Editing a nanobody against a bacterial DUF1311 protein

The target is a bacterial protein containing a DUF1311 domain, and the sequence used here may be only one domain of it. The binder is a nanobody (VHH) of 115 residues.

Target sequence: MAIFSCLSLFGQSVSKHPIDVELDRCLQDSSGQSTAGMRECTYAAMDAWDDAMNKTYVELMMALSPASQDSLRQAQRAWLVFRDSQFALNDQVYMNDLNGTMYHVMASYANMDVVKRRAEELRNMMEIVKLK

Starting nanobody: QVQLQESGGGLVQPGGSLRLSCAASGSVEDIFILGWYRQPPGKQREWVATILSVGTILYADSVKGRFAISRDNAKNTVYLQMNDLKPEDTAVYYCNAFKRPVLSWGQGTQVTVSS

Predicted starting complex, target first:
């Protein structure tokens, strides 16, 4: 039997990371019944992605040559500067240039996604390093 | 990018009903927030209703119990059922979609409730 590919406005990937599953659960809970609660859900997810990113960074440092460790360290320092600047831009656009608390939810999601993407980038690199 | 097109606006008497549609096309996967906003004549655009990717729904106090947001994922369409319409509901109605990092808007559909 052929597996269908459902085209959906709210489509989810075939498999979801546990952090994404917990975010969805939080947004469906009573916390998701307010914009403040939605933001709390996304902040919790961002903290979890930050933790995941930091764990992968340590794994990479343990697996890489000294020269590669130096490159990773420099890349991560640059990314932290980028992260803070992008947070400032997202906050300015969604919280100050747009009017309404739903835009504040959009800001928090955008900020969480900056951290999630970095966590995924480092995980992908760790998977490459594991291959010989 | 997500492209959005509203339809279903028109002229209606007070107490009447309309159903607005917002058809999405383009890169429609992973949209996090879909919403309806409205801009009454001479006023700022204001929030009306929101549906999250996980199905959670929120309404502005002024429309609770009269409006219902829903979606049809097979058609990539979100709806706003508007019942018991009042003159103050007169506005251009816009849908939007938030798909990180882009907030996309439709062109709007006019709703006029005339006594």
């Amino acid at each position: 039997m052929a597996i269908f590919s459902c085209l959906s406005l709210f489509g989810q990937s075939v498999s979801k990371h546990p952090i994404d599953v917990e975010l969805d659960r939080c947004l469906q809970d009573s916390s998701g019944q307010s914009t403040a609660g939605m933001r709390e859900c996304t902040y919790a997810a961002m903290d979890a992605w930050d933790d995941a990113m930091n764990k992968t960074y340590v794994e990479l440092m343990m697996a890489l040559s000294p020269a590669s460790q130096d490159s990773l360290r420099q890349a991560q320092r640059a990314w932290l500067v980028f992260r803070d600047s992008q947070f400032a831009l997202n906050d300015q656009v969604y919280m100050n240039d747009l009017n309404g608390t739903m835009y504040h939810v959009m800001a928090s999601y955008a900020n969480m996604d900056v951290v999630k993407r970095r966590a995924e980038e480092l995980r992908n690199m760790m998977e490459i390093v594991k291959l010989k | 990018q997500v492209q959005l097109q509203e339809s279903g606006g028109g002229l209606v008497q007070p107490g009447g009903s309309l159903r607005l549609s917002c058809a999405a096309s383009g890169s429609v996967e992973d949209i996090f927030i879909l919403g309806w906003y409205r801009q009454p004549p001479g006023k700022q655009r204001e929030w009306v209703a929101t549906i999250l990717s996980v199905g959670t729904i929120l309404y502005a106090d002024s429309v609770k119990g009269r409006f219902a947001i829903s979606r049809d994922n097979a058609k990539n369409t979100v709806y706003l059922q508007m019942n018991d319409l009042k003159p103050e509901d007169t506005a251009v109605y816009y849908c939007n979609a938030f798909k990180r990092p882009v907030l996309s808007w439709g062109q709007g559909t006019q709703v006029t409730v005339s006594s």

Residues are numbered sequentially along each chain, not by an antibody scheme. All structures and outcomes here are computed, not measured, and real binding may differ.

The site is largely helical. One part presents the target's Asp24, Leu27, Gln28 and Met38 to the nanobody's CDR2. Another offers Tyr94, Met102, Tyr103, Met106 and Tyr109 to CDR1, CDR3 and the framework, with the charged Asp113 and Arg117 alongside. A loop near the target's N-terminus contributes Leu9 and Phe10. Each trial makes one edit to the incumbent, the best design so far, which at first is the starting nanobody.

Trial 1. S53F is predicted to bind far more weakly than the incumbent. The binder's Ser53, in CDR2, has no steady contact with the target, and with phenylalanine there the model cannot place the nanobody with confidence. A wholly nonpolar ring may suit this position poorly, but there are no reliable new contacts to confirm that.

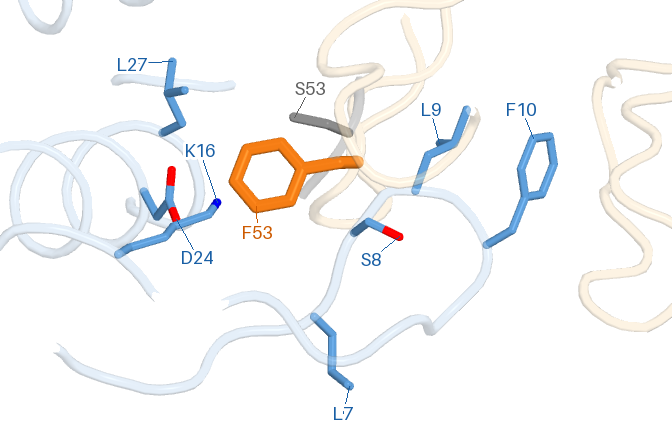
S53F near the target's Leu9, Phe10, Asp24 and Leu27, with the old side chain in gray, the new one in orange and target residues in blue. In every panel, a dashed line is a polar contact in that particular model; only those that persist from model to model count as bonds in the text.

Trial 2. For I33R, the model expects binding to fall sharply. Ile33, in CDR1, rests against the target's Met102 and Met106, whereas the arginine variant has no dependable docking arrangement. The likely cause is that a charged group pays heavily for leaving water, and these methionines offer no opposite charge in return.

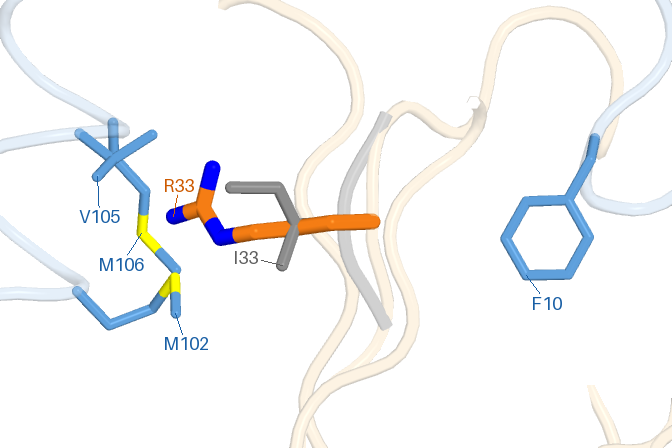
I33R, with the variant laid onto the earlier design's pose, beside the target's Phe10, Met102, Val105 and Met106.

Trial 3. With I31V, the binder is predicted to grip the target about as well as before. Ile31, in CDR1, only grazes the target's Phe10, while the shorter valine lies against both Leu9 and Phe10. The binder's Val28 also reaches Ser8, and its Asn76 hydrogen-bonds to the backbone of Leu9. These additions bring no clear computed gain, so Ile31 stays.

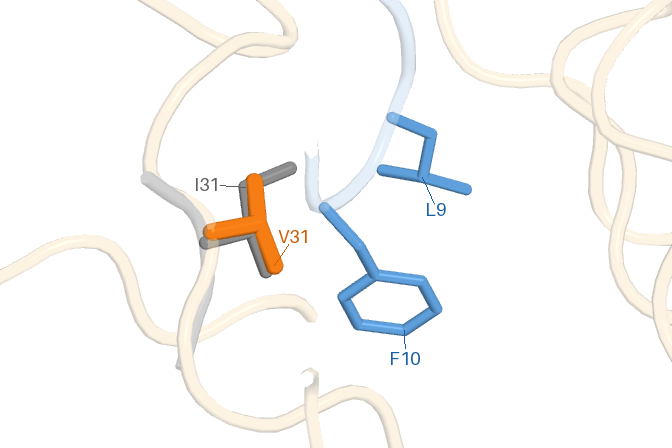
I31V beside the target's Leu9 and Phe10.

Trial 4. The S53R edit is neutral for predicted binding. Where the binder's serine had no lasting partner, arginine lies against the target's Gln12 and forms a salt bridge with Asp24. Position 53 can therefore hold a large side chain. The salt bridge may only repay the cost of desolvating the charges and fixing a flexible chain, and the edit is not kept.

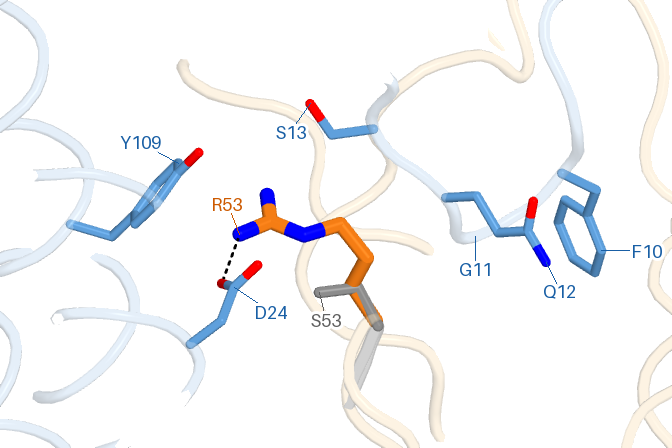
S53R among target residues including Phe10, Gln12 and Asp24.

Trial 5. I57F reduces predicted target engagement relative to the incumbent. Ile57, in CDR2, makes no steady contact with the target, yet the phenylalanine variant cannot be docked confidently. The contacts do not explain the loss. An indirect effect is possible, since the binder's neighboring Thr56 and Leu58 both touch the target.

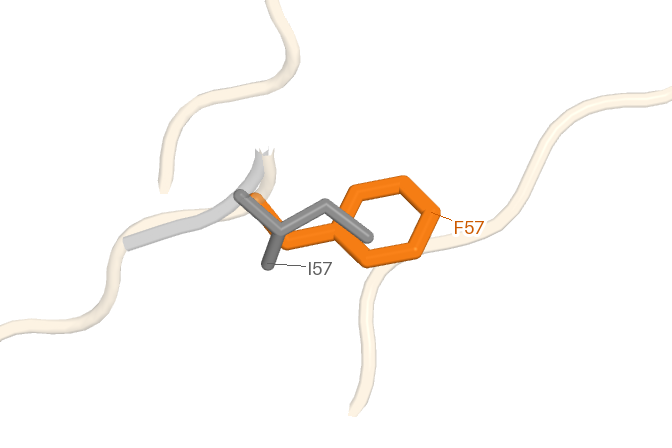
I57F, with no target residue close enough to be drawn.

Trial 6. L103T gives weaker predicted binding than the incumbent. The binder's Leu103, in CDR3, nestles against the target's Tyr103 and Met106, and with threonine the position of the nanobody becomes uncertain. Threonine is shorter and more polar, so it probably cannot cover this aromatic ring and methionine as leucine does.

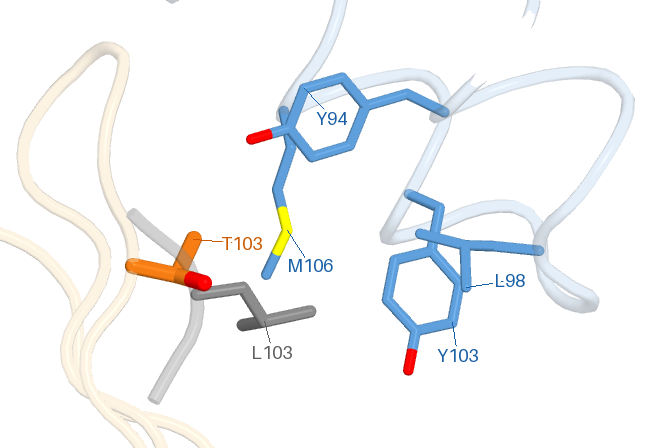
L103T beside the target's Tyr94, Leu98, Tyr103 and Met106.

Trial 7. For L52M, the model expects binding to fall. Leu52, in CDR2, sits against the target's Leu27 and Met38, and methionine keeps the same partners, so the contacts alone do not account for the difference. Branched leucine may fit this patch more snugly, with less freedom to lose on binding. The starting design remains the incumbent.

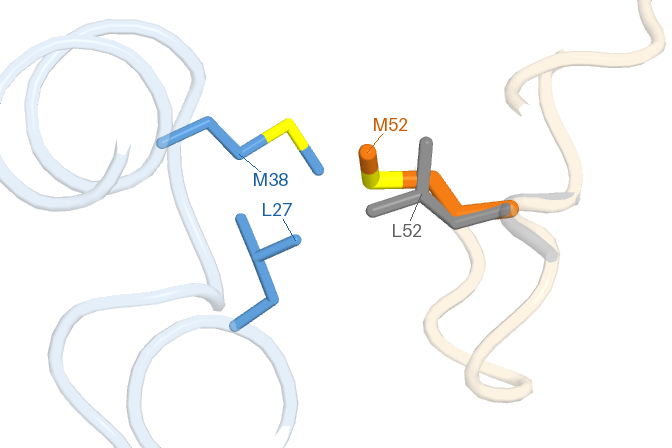
L52M beside the target's Leu27 and Met38.

Trial 8. With I33M, the binder is predicted to grip the target better. Methionine at this CDR1 position meets the target's Met102 and Met106, just as isoleucine did. Elsewhere, the binder's Arg100 stops resting against Arg117 and comes near another positive charge, Lys116. None of this clearly explains the gain, but an unbranched, uncharged chain may mold itself better to the methionines. I33M is carried forward.

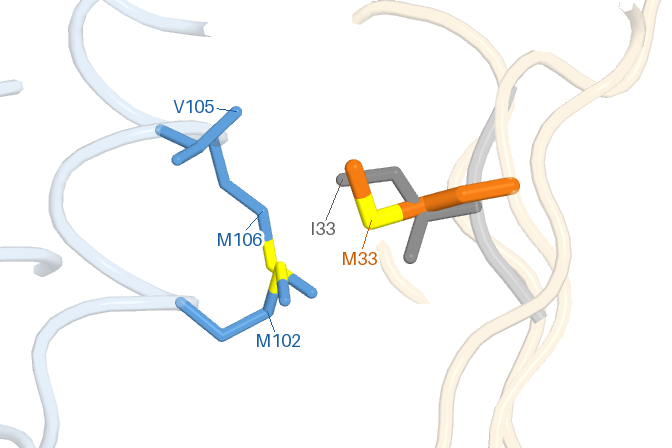
I33M beside the target's Met102, Val105 and Met106.

Trial 9. The F98Y edit leaves predicted binding about level with the new incumbent. Phe98, in CDR3, lies against the target's Tyr94, Met106 and Tyr109. Tyrosine keeps those partners and adds a hydrogen bond to the backbone of Met106, but the backbone of the binder's Pro101 loses its hydrogen bond to Tyr94. The gain and loss may cancel, and Phe98 stays.

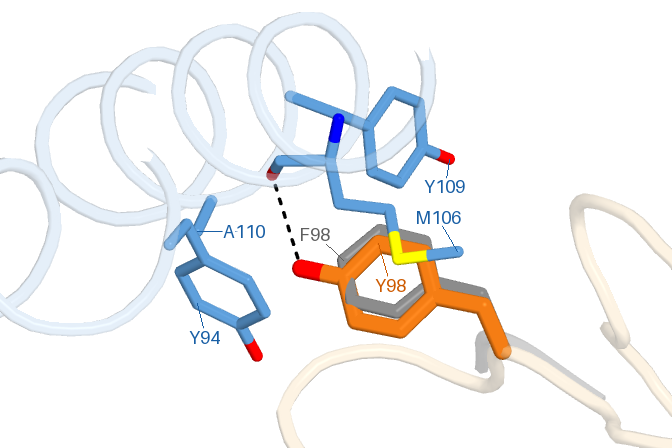
F98Y beside the target's Tyr94, Met106, Tyr109 and Ala110.

Trial 10. With F98T, predicted target engagement is comparable to the incumbent's. Of phenylalanine's partners on the target, threonine retains only Tyr109. Elsewhere the binder's Met33 gains Val105, its Tyr37 gains Met106 and its Ile51 gains Leu9, while Leu34 leaves Phe10, Arg100 leaves Tyr109 and Val54 loses its backbone hydrogen bond to Gln28. The ring appears dispensable, perhaps because neighbors compensate. The edit is not adopted.

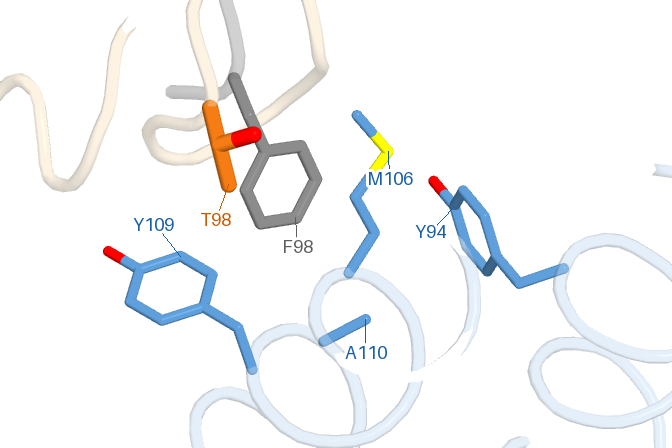
F98T beside the target's Tyr94, Met106, Tyr109 and Ala110.

Trial 11. I31F is equivalent to the incumbent in predicted binding. In this incumbent the binder's Ile31 rests on the target's Phe10, but phenylalanine finds no steady partner and the nanobody shifts its position. The binder's Leu34 also loses Phe10, while Met33 picks up Val105. A larger side chain need not make more contact, and Ile31 is retained.

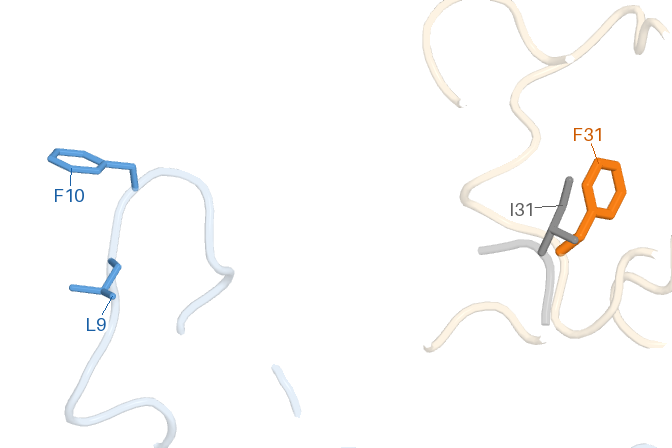
I31F near the target's Leu9 and Phe10.

Trial 12. For L34I, the model expects binding to rise. Leucine and isoleucine at this CDR1 position both touch the target's Leu9 and Phe10. The new contacts appear elsewhere: the binder's Val28 settles against Ser8 and Leu9, and its framework Asn73 against Leu9. Moving the branch closer to the backbone may help seat the target's loop along the nanobody. The incumbent is now I33M+L34I.

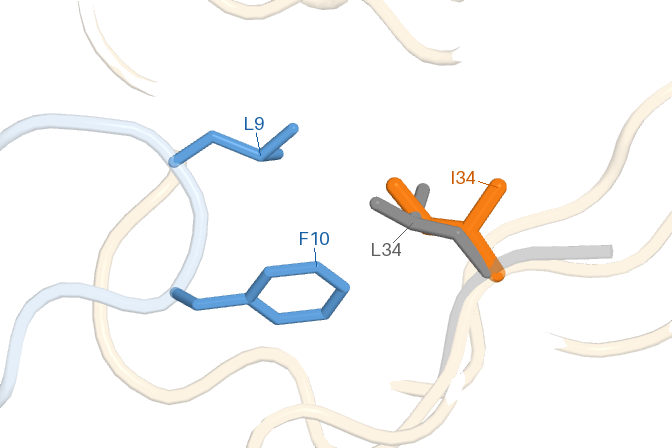
L34I beside the target's Leu9 and Phe10.

Trial 13. With I31T, the binder's predicted grip is about the same. The binder's Ile31 touches the target's Phe10, and threonine touches both Leu9 and Phe10, although the binder's Asn73 loses Leu9. With valine, phenylalanine and threonine all tolerated, position 31 seems to care little about size or modest polarity. The incumbent stands.

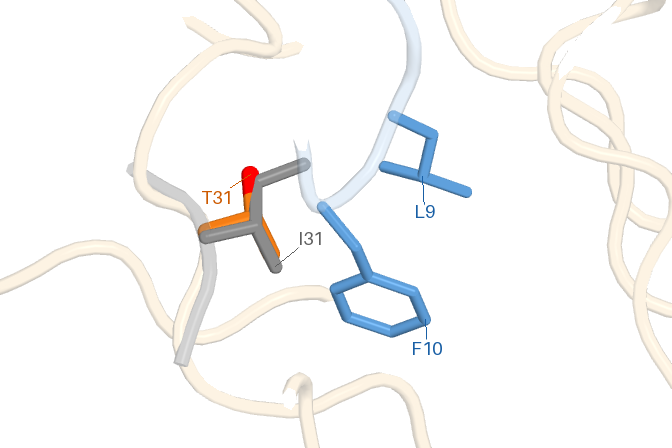
I31T beside the target's Leu9 and Phe10.

Trial 14. The S53Y edit is neutral for predicted binding. The binder's Ser53 now touches the target's Phe10. Tyrosine keeps that contact, extends to Asp24 and Leu27, and hydrogen-bonds to Asp24, while the binder's Ile51 also reaches Phe10. Both tolerated replacements, arginine and tyrosine, offer Asp24 a polar partner, which phenylalanine cannot. That may explain the contrast, though tyrosine is tested on a different incumbent. Ser53 stays.

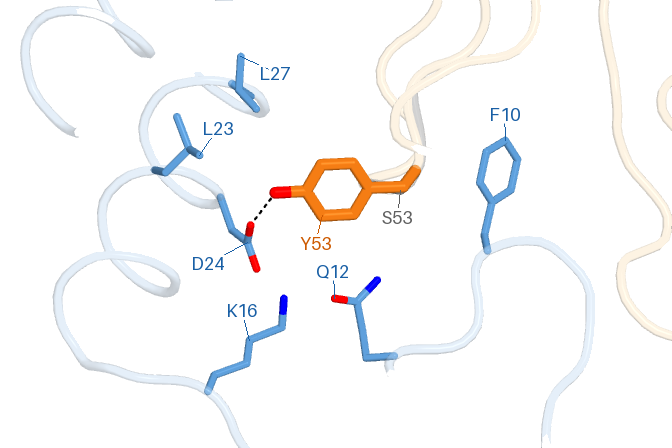
S53Y among target residues including Phe10, Asp24 and Leu27.

Trial 15. E29V leaves predicted target engagement comparable to the incumbent's. Glu29, in CDR1, lies against the target's Leu7, whereas valine meets Cys6 and Gly11. The glutamate has no salt bridge to give up, and the N-terminal stretch seems able to accommodate either side chain. The edit is not kept.

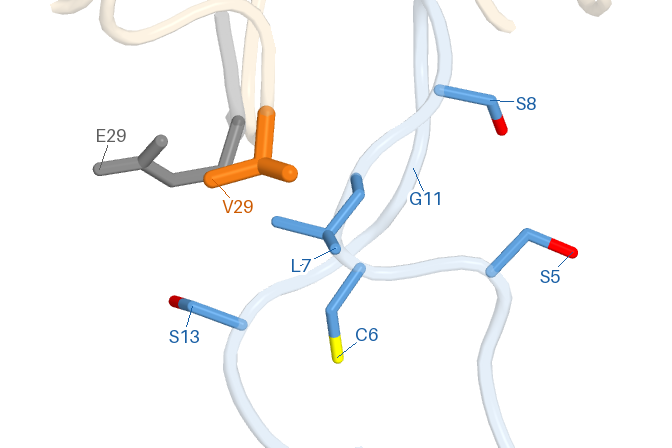
E29V among target residues including Cys6, Leu7 and Gly11.

Trial 16. F98P is predicted to bind far more weakly than the incumbent. In place of phenylalanine's contacts with the target's Tyr94, Met106 and Tyr109, proline only brushes the last two, and the nanobody shifts. The binder's Ile31 gains Leu9, but its Asp30 loses hydrogen bonds to Gly11 and Ser13. Since threonine is tolerated here, loss of the aromatic ring is an unlikely sole cause. Proline restricts the backbone and lacks an amide hydrogen, so it probably distorts the base of CDR3.

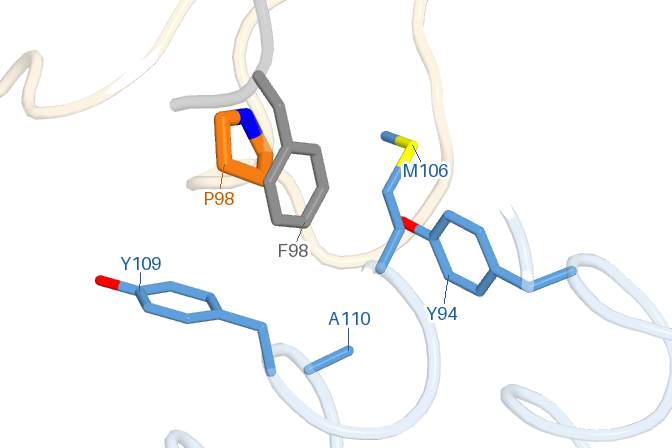
F98P near the target's Tyr94, Met106, Tyr109 and Ala110.

Trial 17. For R100S, the model expects binding to rise sharply. Arg100, in CDR3, forms a salt bridge with the target's Asp113 but also sits close to the positive Arg117. Serine keeps contact with Asp113 through a hydrogen bond and rests against Tyr109, while the binder's Met33 gains Val105. The small neutral side chain probably satisfies the aspartate without the repulsion, which suggests that a salt bridge must be judged together with the charges around it. R100S is carried forward.

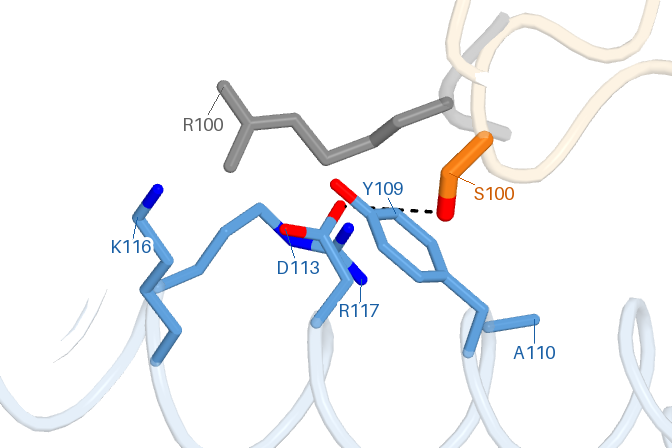
R100S beside the target's Tyr109, Asp113, Lys116 and Arg117.

The best design overall is I33M+L34I+R100S. It is predicted to bind far better than the starting nanobody, and its interface is modelled with confidence.

Final nanobody: QVQLQESGGGLVQPGGSLRLSCAASGSVEDIFMIGWYRQPPGKQREWVATILSVGTILYADSVKGRFAISRDNAKNTVYLQMNDLKPEDTAVYYCNAFKSPVLSWGQGTQVTVSS

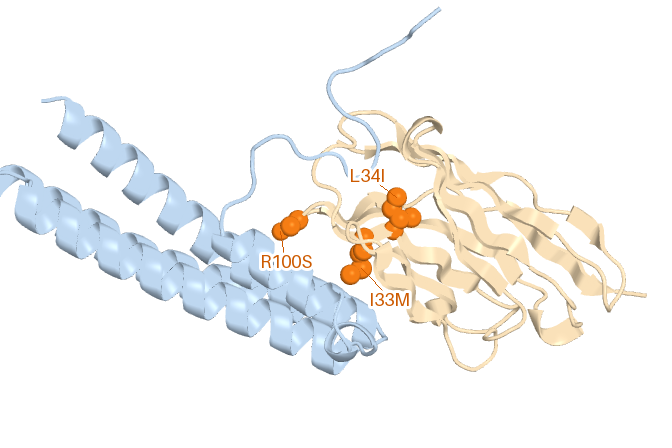
The final complex, with the target in pale blue, the binder in pale orange and the side chains changed by I33M+L34I+R100S as orange spheres.

The predictions favor a binder that covers the target's nonpolar patches with well-shaped hydrophobic side chains. They prefer methionine at binder position 33, against Met102, Val105 and Met106, and isoleucine at 34, against Leu9 and Phe10. Leucine is favored at 52, against Leu27 and Met38, and at 103, against Tyr94, Tyr103 and Met106. At position 100, small, neutral serine is preferred as the partner for Asp113. The binder's Phe32, Tyr37, Trp47, Val54, Leu58 and Trp105 also support the modelled interface, as do the hydrogen bonds of Asp30, but none of these is varied.

Positions 29 and 31 appear permissive, 98 accepts phenylalanine, tyrosine or threonine, and 53 accepts side chains with a polar group. The predictions argue against arginine facing the target's methionines or next to its Arg117, proline at 98, phenylalanine at 53 or 57, methionine at 52 and threonine at 103. Overall, they favor close fit and compatible charge over simply adding contacts.